# Reading a minibinder interface on carbonic anhydrase

The target is a carbonic anhydrase from an unclassified member of the Actinomycetota, possibly one domain of the protein. Its binding site combines arginine-bearing helices with loops that offer hydrophobic side chains and exposed backbone.

Target sequence: MKALLLACSDGRLTQVLEAFLVRRHAEAAERLLVPGGPLLLTRPGMQRRVALDCLHTLVEARAPRRILLVSHQDCAAYERALGGLGFDQREILERDLRRVRTLLENEFPEIEVSCWFVPLIEDGVGASFGEPRRVD

Starting binder, 80 residues: NKIKKLIKRLKEVIKEIIKEAFNKEIFEEFEEILKEDDFEEALEEVLEKLKKLSPEVYDEVEFISKKVLKKLKEEEEKEQ

A model of the two together, with the target as the first chain:
Amino acid sequence: MKALLLACSDGRLTQVLEAFLVRRHAEAAERLLVPGGPLLLTRPGMQRRVALDCLHTLVEARAPRRILLVSHQDCAAYERALGGLGFDQREILERDLRRVRTLLENEFPEIEVSCWFVPLIEDGVGASFGEPRRVD
Amino acid sequence: NKIKKLIKRLKEVIKEIIKEAFNKEIFEEFEEILKEDDFEEALEEVLEKLKKLSPEVYDEVEFISKKVLKKLKEEEEKEQ
Repeated sequence: MKALLLACSDGRLTQVLEAFLVRRHAEAAERLLVPGGPLLLTRPGMQRRVALDCLHTLVEARAPRRILLVSHQDCAAYERALGGLGFDQREILERDLRRVRTLLENEFPEIEVSCWFVPLIEDGVGASFGEPRRVD
Repeated sequence: NKIKKLIKRLKEVIKEIIKEAFNKEIFEEFEEILKEDDFEEALEEVLEKLKKLSPEVYDEVEFISKKVLKKLKEEEEKEQ
């Protein structure tokens, strides 16, 4: 079943995203990787318009049945947009994922859209991304 | 101080959201409102104007603002 992946272009995600696509039986998914990933669709304006045009092109070319929205903890685009406000960005990020899902379900009524969050797992030595978890 | 830093940063965030969503003339109207001395009064005016122009932008700014206002109250209580 054909899928599209919309995720952040953060290079640290590469192995996590490839393993994720294998588990979702979507190894051949077209990938739209941009700084902030789904963040580009959250606000009206030029960035959203361009992202939607890209998605329309991919949908027309590949006829996907699924769109996988993946956002991640420790995102530079979110830090640029919302840093310094003194609260954990995860709540806003998950809210944004749900809003983007609604937008895309309206835009593409025949496509299933799912939301995923990649946590940053820190130990005493360093940090690495964990497995994506579903955001309902 | 911490309170002034939070207010300044929230204003910057609100301005960037509005700048992306609207044309320059509308943005400048919001920018003038945010120069008012009473931040809470300025924020209320911004939200009222956004609600009329774009419910979507209103929802985003209102959500972020509520979280920051909660933080501001916490910082004020520490100073007492």

Nothing here is measured in a lab: structures and outcomes alike are computer predictions. Each variant carries substitutions in the binder and is compared with the reference, the best design so far. The binder meets the target through helix 1 (positions 6 to 21) and helix 4 (positions 56 to 71).

## Helix 1 and the target's loops

The first variant changes Arg9 to His, Ile17 to Met and Glu20 to Gln. Arg9 hydrogen-bonds to the backbone of target Arg80 and Gly83 and rests on Gly84 and Leu85. Ile17 lies against target Arg43, and Glu20 bonds to the Met46 backbone. With these substitutions in place, the target is predicted to be engaged worse than by the reference. His9 and Met17 preserve the packing, but the hydrogen bonds from positions 9 and 20 disappear, a plausible cause.

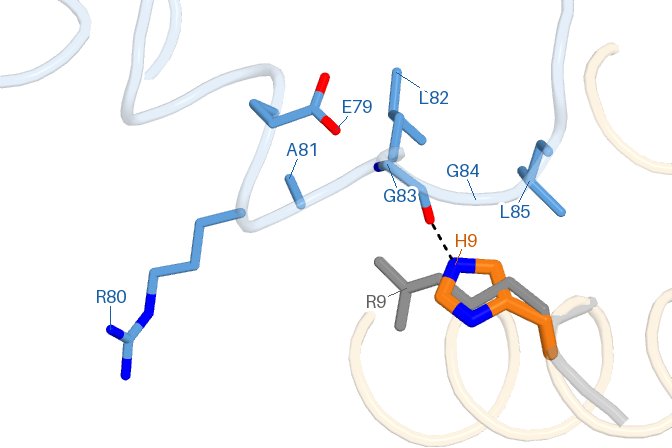
Arg9 to His beside target Arg80, Gly83 and Leu85, with the old side chain gray, the new one orange and target residues blue. The close-ups each come from a single predicted structure, whose polar contacts are dashed; only those that persist from model to model count as bonds in the text.

Next, Arg9 to Leu is paired with Ala21 to Met, where alanine only grazes target Pro44. Carrying both, the binder is expected to attach far less firmly. Met21 reaches Pro44 while binder Val57 loses it, and Leu9 retains only Gly84. Leucine's side chain cannot donate hydrogen bonds to backbone carbonyls, which probably matters here.

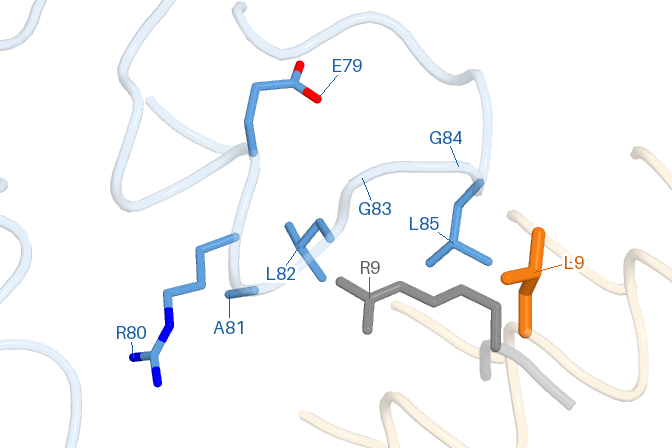
Arg9 to Leu beside target Arg80, Gly83 and Gly84.

## Helix 4, the target's arginines and the flanking loops

Glu56 to Ala comes with Val68 to Leu. Glu56 touches target Pro44, forms a salt bridge with Arg48 and makes a backbone hydrogen bond to Arg99; Val68 covers target Leu85 and Phe87. Against the reference, predicted binding is judged about equivalent, so the reference stays. Ala56 keeps only Pro44 and Leu68 only Phe87, which binder Ile64 now also meets. The Arg48 bridge appears dispensable, at least in this combination.

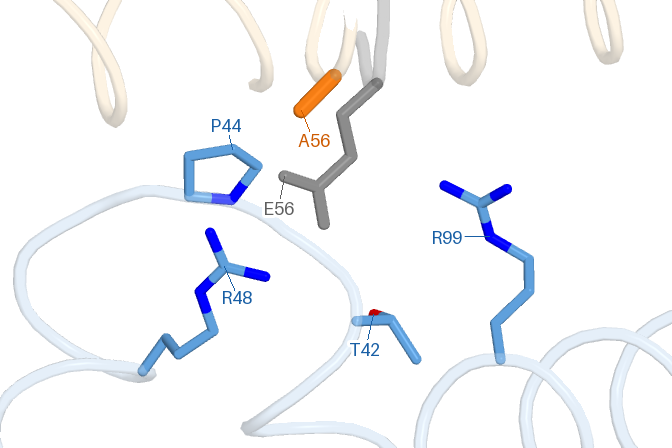
Glu56 to Ala near target Pro44, Arg48 and Arg99.

Now Glu56 to Asp joins Asp59 to Ser, at a position with a backbone hydrogen bond to target Arg95. Introduced together, they give a lower predicted affinity. Asp56 holds Pro44 and Arg48 but drops the Arg99 bond, while Ser59 adds a bond to Arg95. Since Ala56 also lacks the Arg99 bond, these contacts do not explain the decline.

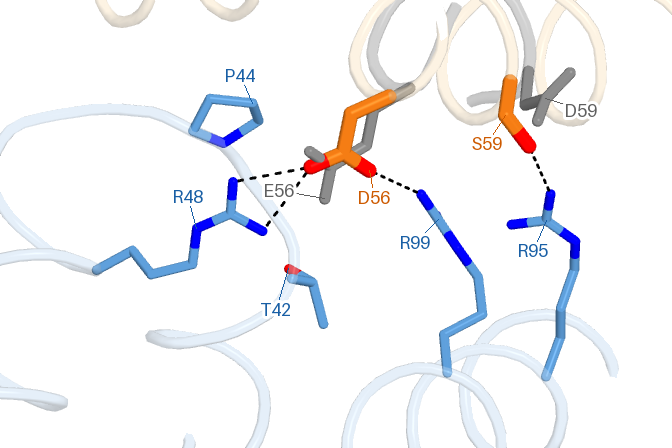
Glu56 to Asp and Asp59 to Ser near target Arg48, Arg95 and Arg99.

Arg9 to Met, at the backbone-bonding position, accompanies Glu60 to Asp. Glu60 both leans on and ion-pairs with target Arg43. The modelled target is engaged worse than by the reference. Asp60 bridges target Arg43, Arg95 and Arg99, though close to the like-charged Asp96. Met9 makes no hydrogen bonds and binder Leu6 slips off target Leu85, so the loop side may be responsible.

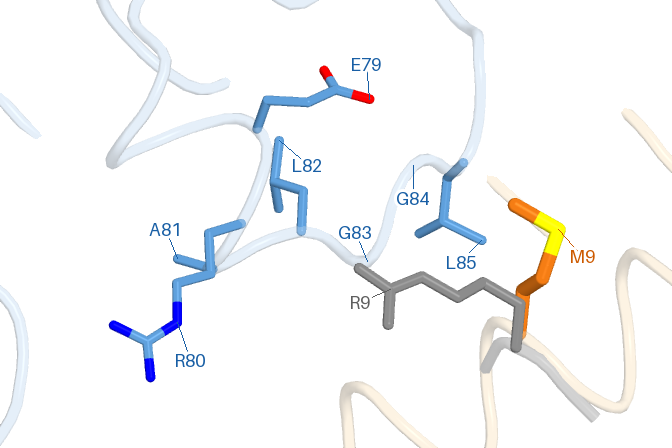
Arg9 to Met beside target Arg80, Gly83 and Leu85.

Another variant combines Arg9 to Gln, Ala21 to Val and Glu56 to Tyr, all originally near the target's Gly84 or Pro44 loops. This binder is predicted to attach much less firmly. Gln9 bonds to the Gly84 backbone instead of Arg80 and Gly83, and both it and binder Leu6 lose Leu85. Val21 makes little contact, and Tyr56 trades Pro44 and Arg48 for packing on Thr42 and Arg99. Glutamine seemingly cannot match arginine's reach, though the tyrosine may contribute.

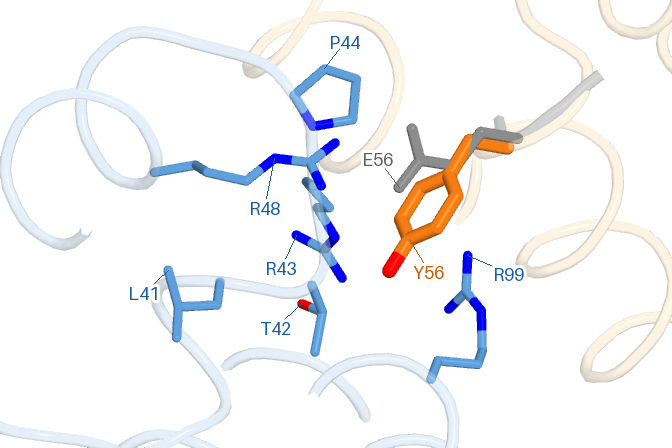
Glu56 to Tyr among target Thr42, Pro44, Arg48 and Arg99.

Glu20 to Lys replaces the partner of the target's Met46 backbone, and Lys71 to Pro replaces a residue skimming target Leu85 and Gly86. Computed binding is judged roughly equivalent, and neither is kept. Lys20 sits near the like-charged target Arg80, and Pro71 finds no lasting contact. Both positions seem peripheral in this reference.

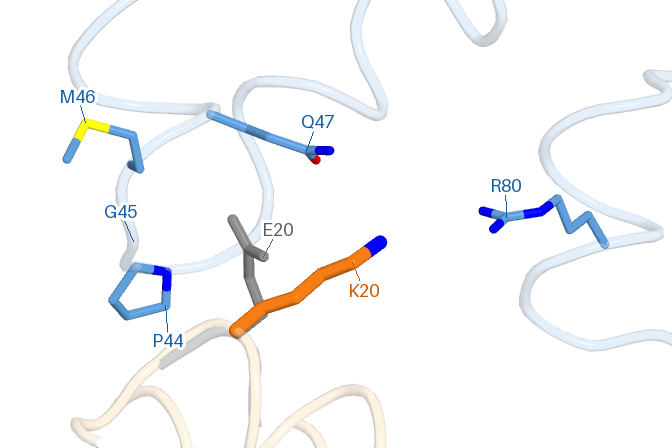
Glu20 to Lys near target Met46 and Arg80.

Glu56 to Asp returns, with Asp59 to Tyr, again altering the partners of target Arg48 and Arg95. The pair compromises predicted affinity. Asp56 bridges both Arg48 and Arg99, and Tyr59 keeps the backbone bond to Arg95. The contacts offer no clear reason: an extra salt bridge does not guarantee a better design.

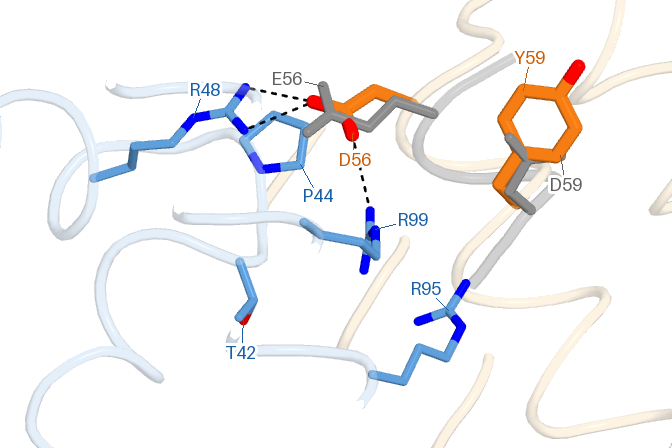
Glu56 to Asp and Asp59 to Tyr near target Arg48, Arg95 and Arg99.

## Around target Leu85, Phe87 and Glu91

Arg9 to Tyr, Glu60 to Tyr and Lys67 to Asn alter the loop's hydrogen-bond donor, the partner of target Arg43, and a lysine that lies on target Phe87 and pairs with Glu91. With these in place, predicted engagement is far worse. No reliable bound arrangement emerges. Removing so many charged anchors may be the cause, but their shares cannot be separated.

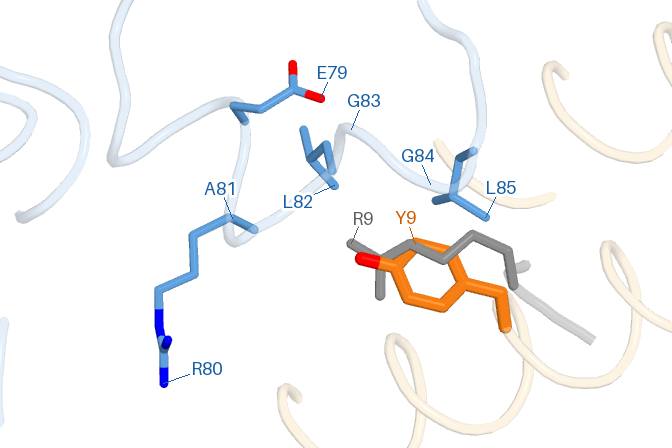
Arg9 to Tyr beside target Arg80, Gly83 and Leu85.

Leu6 to Met and Val13 to Ala change residues resting on target Leu85, while Lys67 to Gln changes the partner of Glu91. Carrying all three, the binder is expected to hold far less firmly. Met6 and Ala13 scarcely reach Leu85, and Gln67 keeps Phe87 without the salt bridge. Thinner hydrophobic cover and the missing charge probably both count.

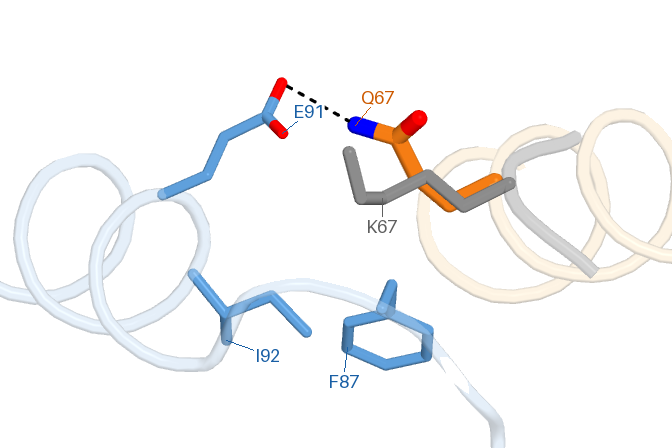
Lys67 to Gln near target Phe87, Glu91 and Ile92.

Leu6 to Gly, Glu56 to Leu and Glu60 to Leu replace contacts with target Leu85, Arg48 and Arg43, respectively. Predicted binding is judged far worse, and the binder cannot be placed with confidence. Glycine offers no side chain and tends to weaken helices, while leucines cannot balance arginine charges; either could contribute.

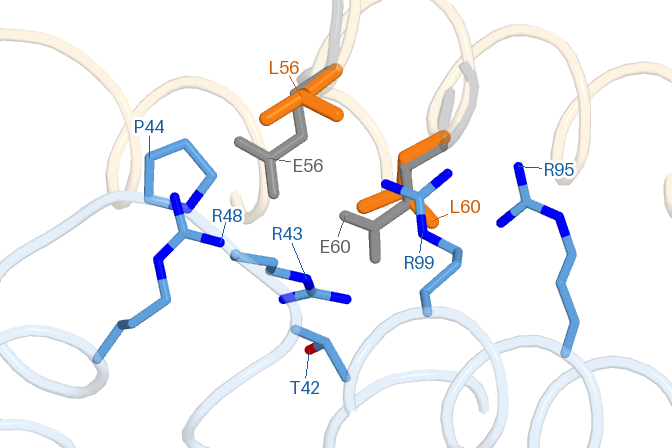
Glu56 to Leu and Glu60 to Leu near target Arg43, Arg48 and Arg99, with the variant laid onto the earlier design's pose.

Val13 to Tyr and Glu20 to Trp, at the contacts with target Leu85 and Met46, come with Phe63 to Ile. Phe63 lies across target Glu91, Ile92 and Arg95. Together they reduce predicted affinity. Tyr13 adds target Leu82 and Trp20 moves to Gln47, but Ile63 loses Glu91 and binder Glu60 loses its Arg43 bridge. Those losses may outweigh the added packing.

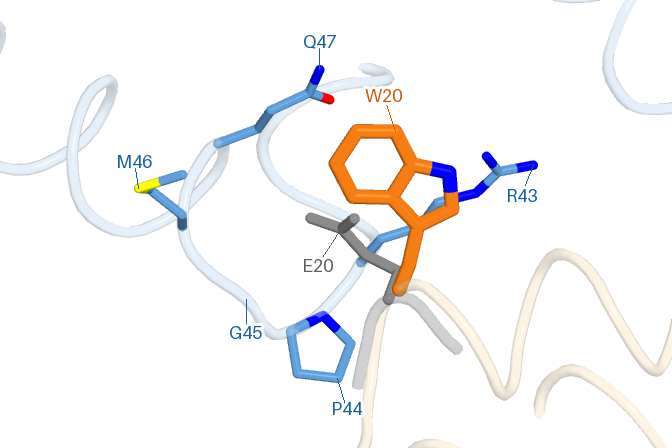
Glu20 to Trp near target Met46 and Gln47.

## The hydrophobic patch and the charges beside it

Leu10 to Phe is paired with Ile64 to Leu. Leu10 only brushes target Leu85, as Ile64 does Leu82, Leu85 and Ile92. With both in place, the target is predicted to be engaged better, and this variant becomes the reference. Phe10 settles on Leu85, Leu64 on Leu82 and Phe87, and binder Lys71 now meets target Gly86. The pair likely fills loose hydrophobic space while sparing the charged anchors.

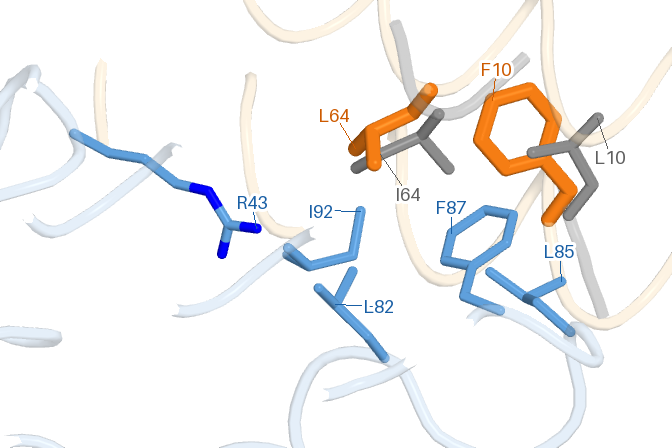
Ile64 to Leu and Leu10 to Phe around target Leu82, Leu85 and Phe87.

Glu56 to Gln and Lys67 to Ile follow. In this reference, Glu56 contacts target Pro44 and Arg48, and Lys67 lies on target Phe87 and Ile92 while bridging Glu91. The binder is expected to attach far less firmly. Gln56 keeps Pro44 and hydrogen-bonds to Arg48, whereas Ile67 retains only Phe87. Given that Ala56 is tolerated, losing the lysine is the likelier cause.

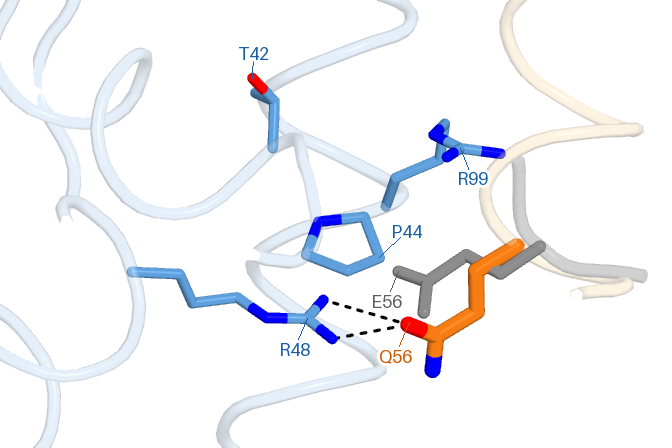
Glu56 to Gln near target Pro44 and Arg48.

Glu60 to Asp, Leu64 to Ile and Lys71 to Val come next. Glu60 here bridges target Arg43, Arg95 and Arg99, Leu64 meets Leu82 and Phe87, and Lys71 touches Gly86 and bonds to its backbone. Predicted binding is judged better, making this the reference. Asp60 keeps Arg43 and Arg95, binder Glu56 takes over Arg99, and Val71 covers Gly86 and Phe87. Restored Ile64 makes only light contact, while binder Val13 regains target Leu85. Better loop coverage and redistributed salt bridges may explain the gain.

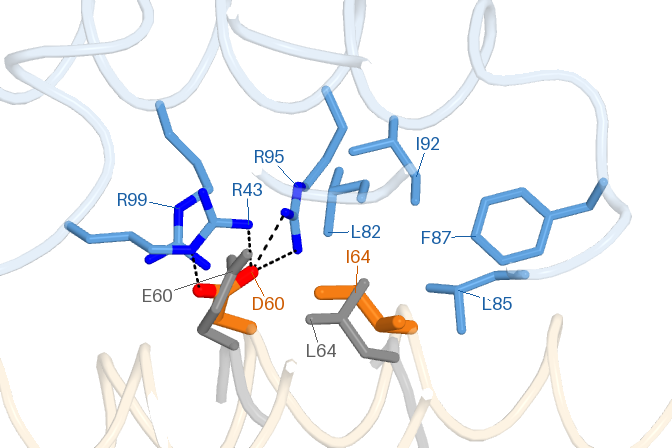
Glu60 to Asp and Leu64 to Ile near target Arg43, Leu82, Phe87 and Arg95.

Glu20 to Asp, Asp60 to Asn and Lys67 to Pro alter a residue now barely reaching the target's Pro44 loop, the partner of Arg43 and Arg95, and the partner of Glu91. Introduced together, they sharply lower predicted affinity. Asp20 picks up Arg43, but Asn60 offers only hydrogen bonds, to Arg99 and the Thr42 backbone. Pro67 keeps Phe87 alone, and binder Val68 and Val71 lose loop contacts. Lost charges and a proline distorting helix 4 are both plausible causes.

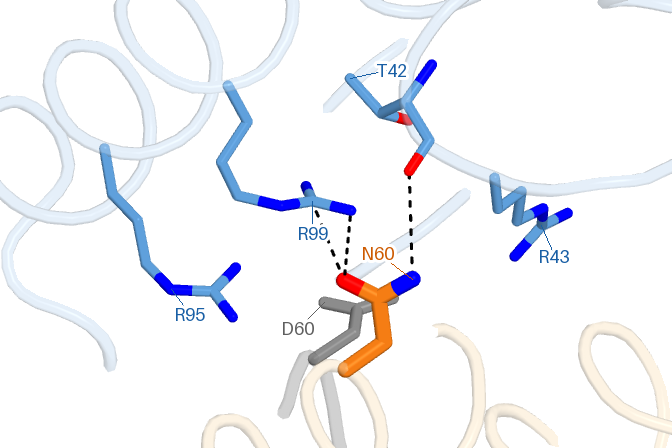
Asp60 to Asn near target Thr42, Arg43, Arg95 and Arg99.

## What the target asks of a binder

The best design carries Leu10 to Phe, Glu60 to Asp and Lys71 to Val. It is predicted to bind far better than the start, with a confidently modelled interface.

Final sequence: NKIKKLIKRFKEVIKEIIKEAFNKEIFEEFEEILKEDDFEEALEEVLEKLKKLSPEVYDDVEFISKKVLKVLKEEEEKEQ

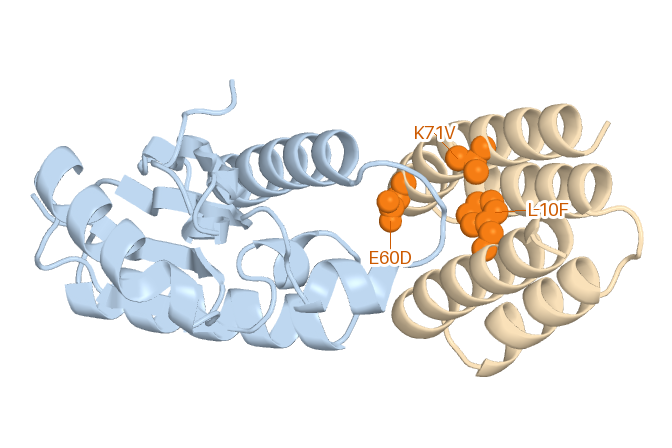
The final complex, with the target pale blue, the binder pale orange and side chains that differ from the start as orange spheres.

Because substitutions always come in groups, single-position lessons are inferences. The predictions favor binder Arg9, for hydrogen bonds to the target backbone around Arg80 and Gly83, and binder Lys67, whose chain lies on Phe87 while its charge meets Glu91. Every variant replacing either fares worse. They also favor an acid at position 60, facing target Arg43 and Arg95.

Around these anchors, the predictions favor hydrophobic cover: binder Leu6, Phe10, Val13, Val68 and Val71 over target Leu85 to Phe87, and Phe63 on Ile92 and Arg95. Positions 20 and 64 look more permissive, and position 56 tolerates alanine, although both aspartate variants fall behind. The changes to avoid are neutralizing the anchors, shrinking the side chains around target Leu85 and placing proline at position 67.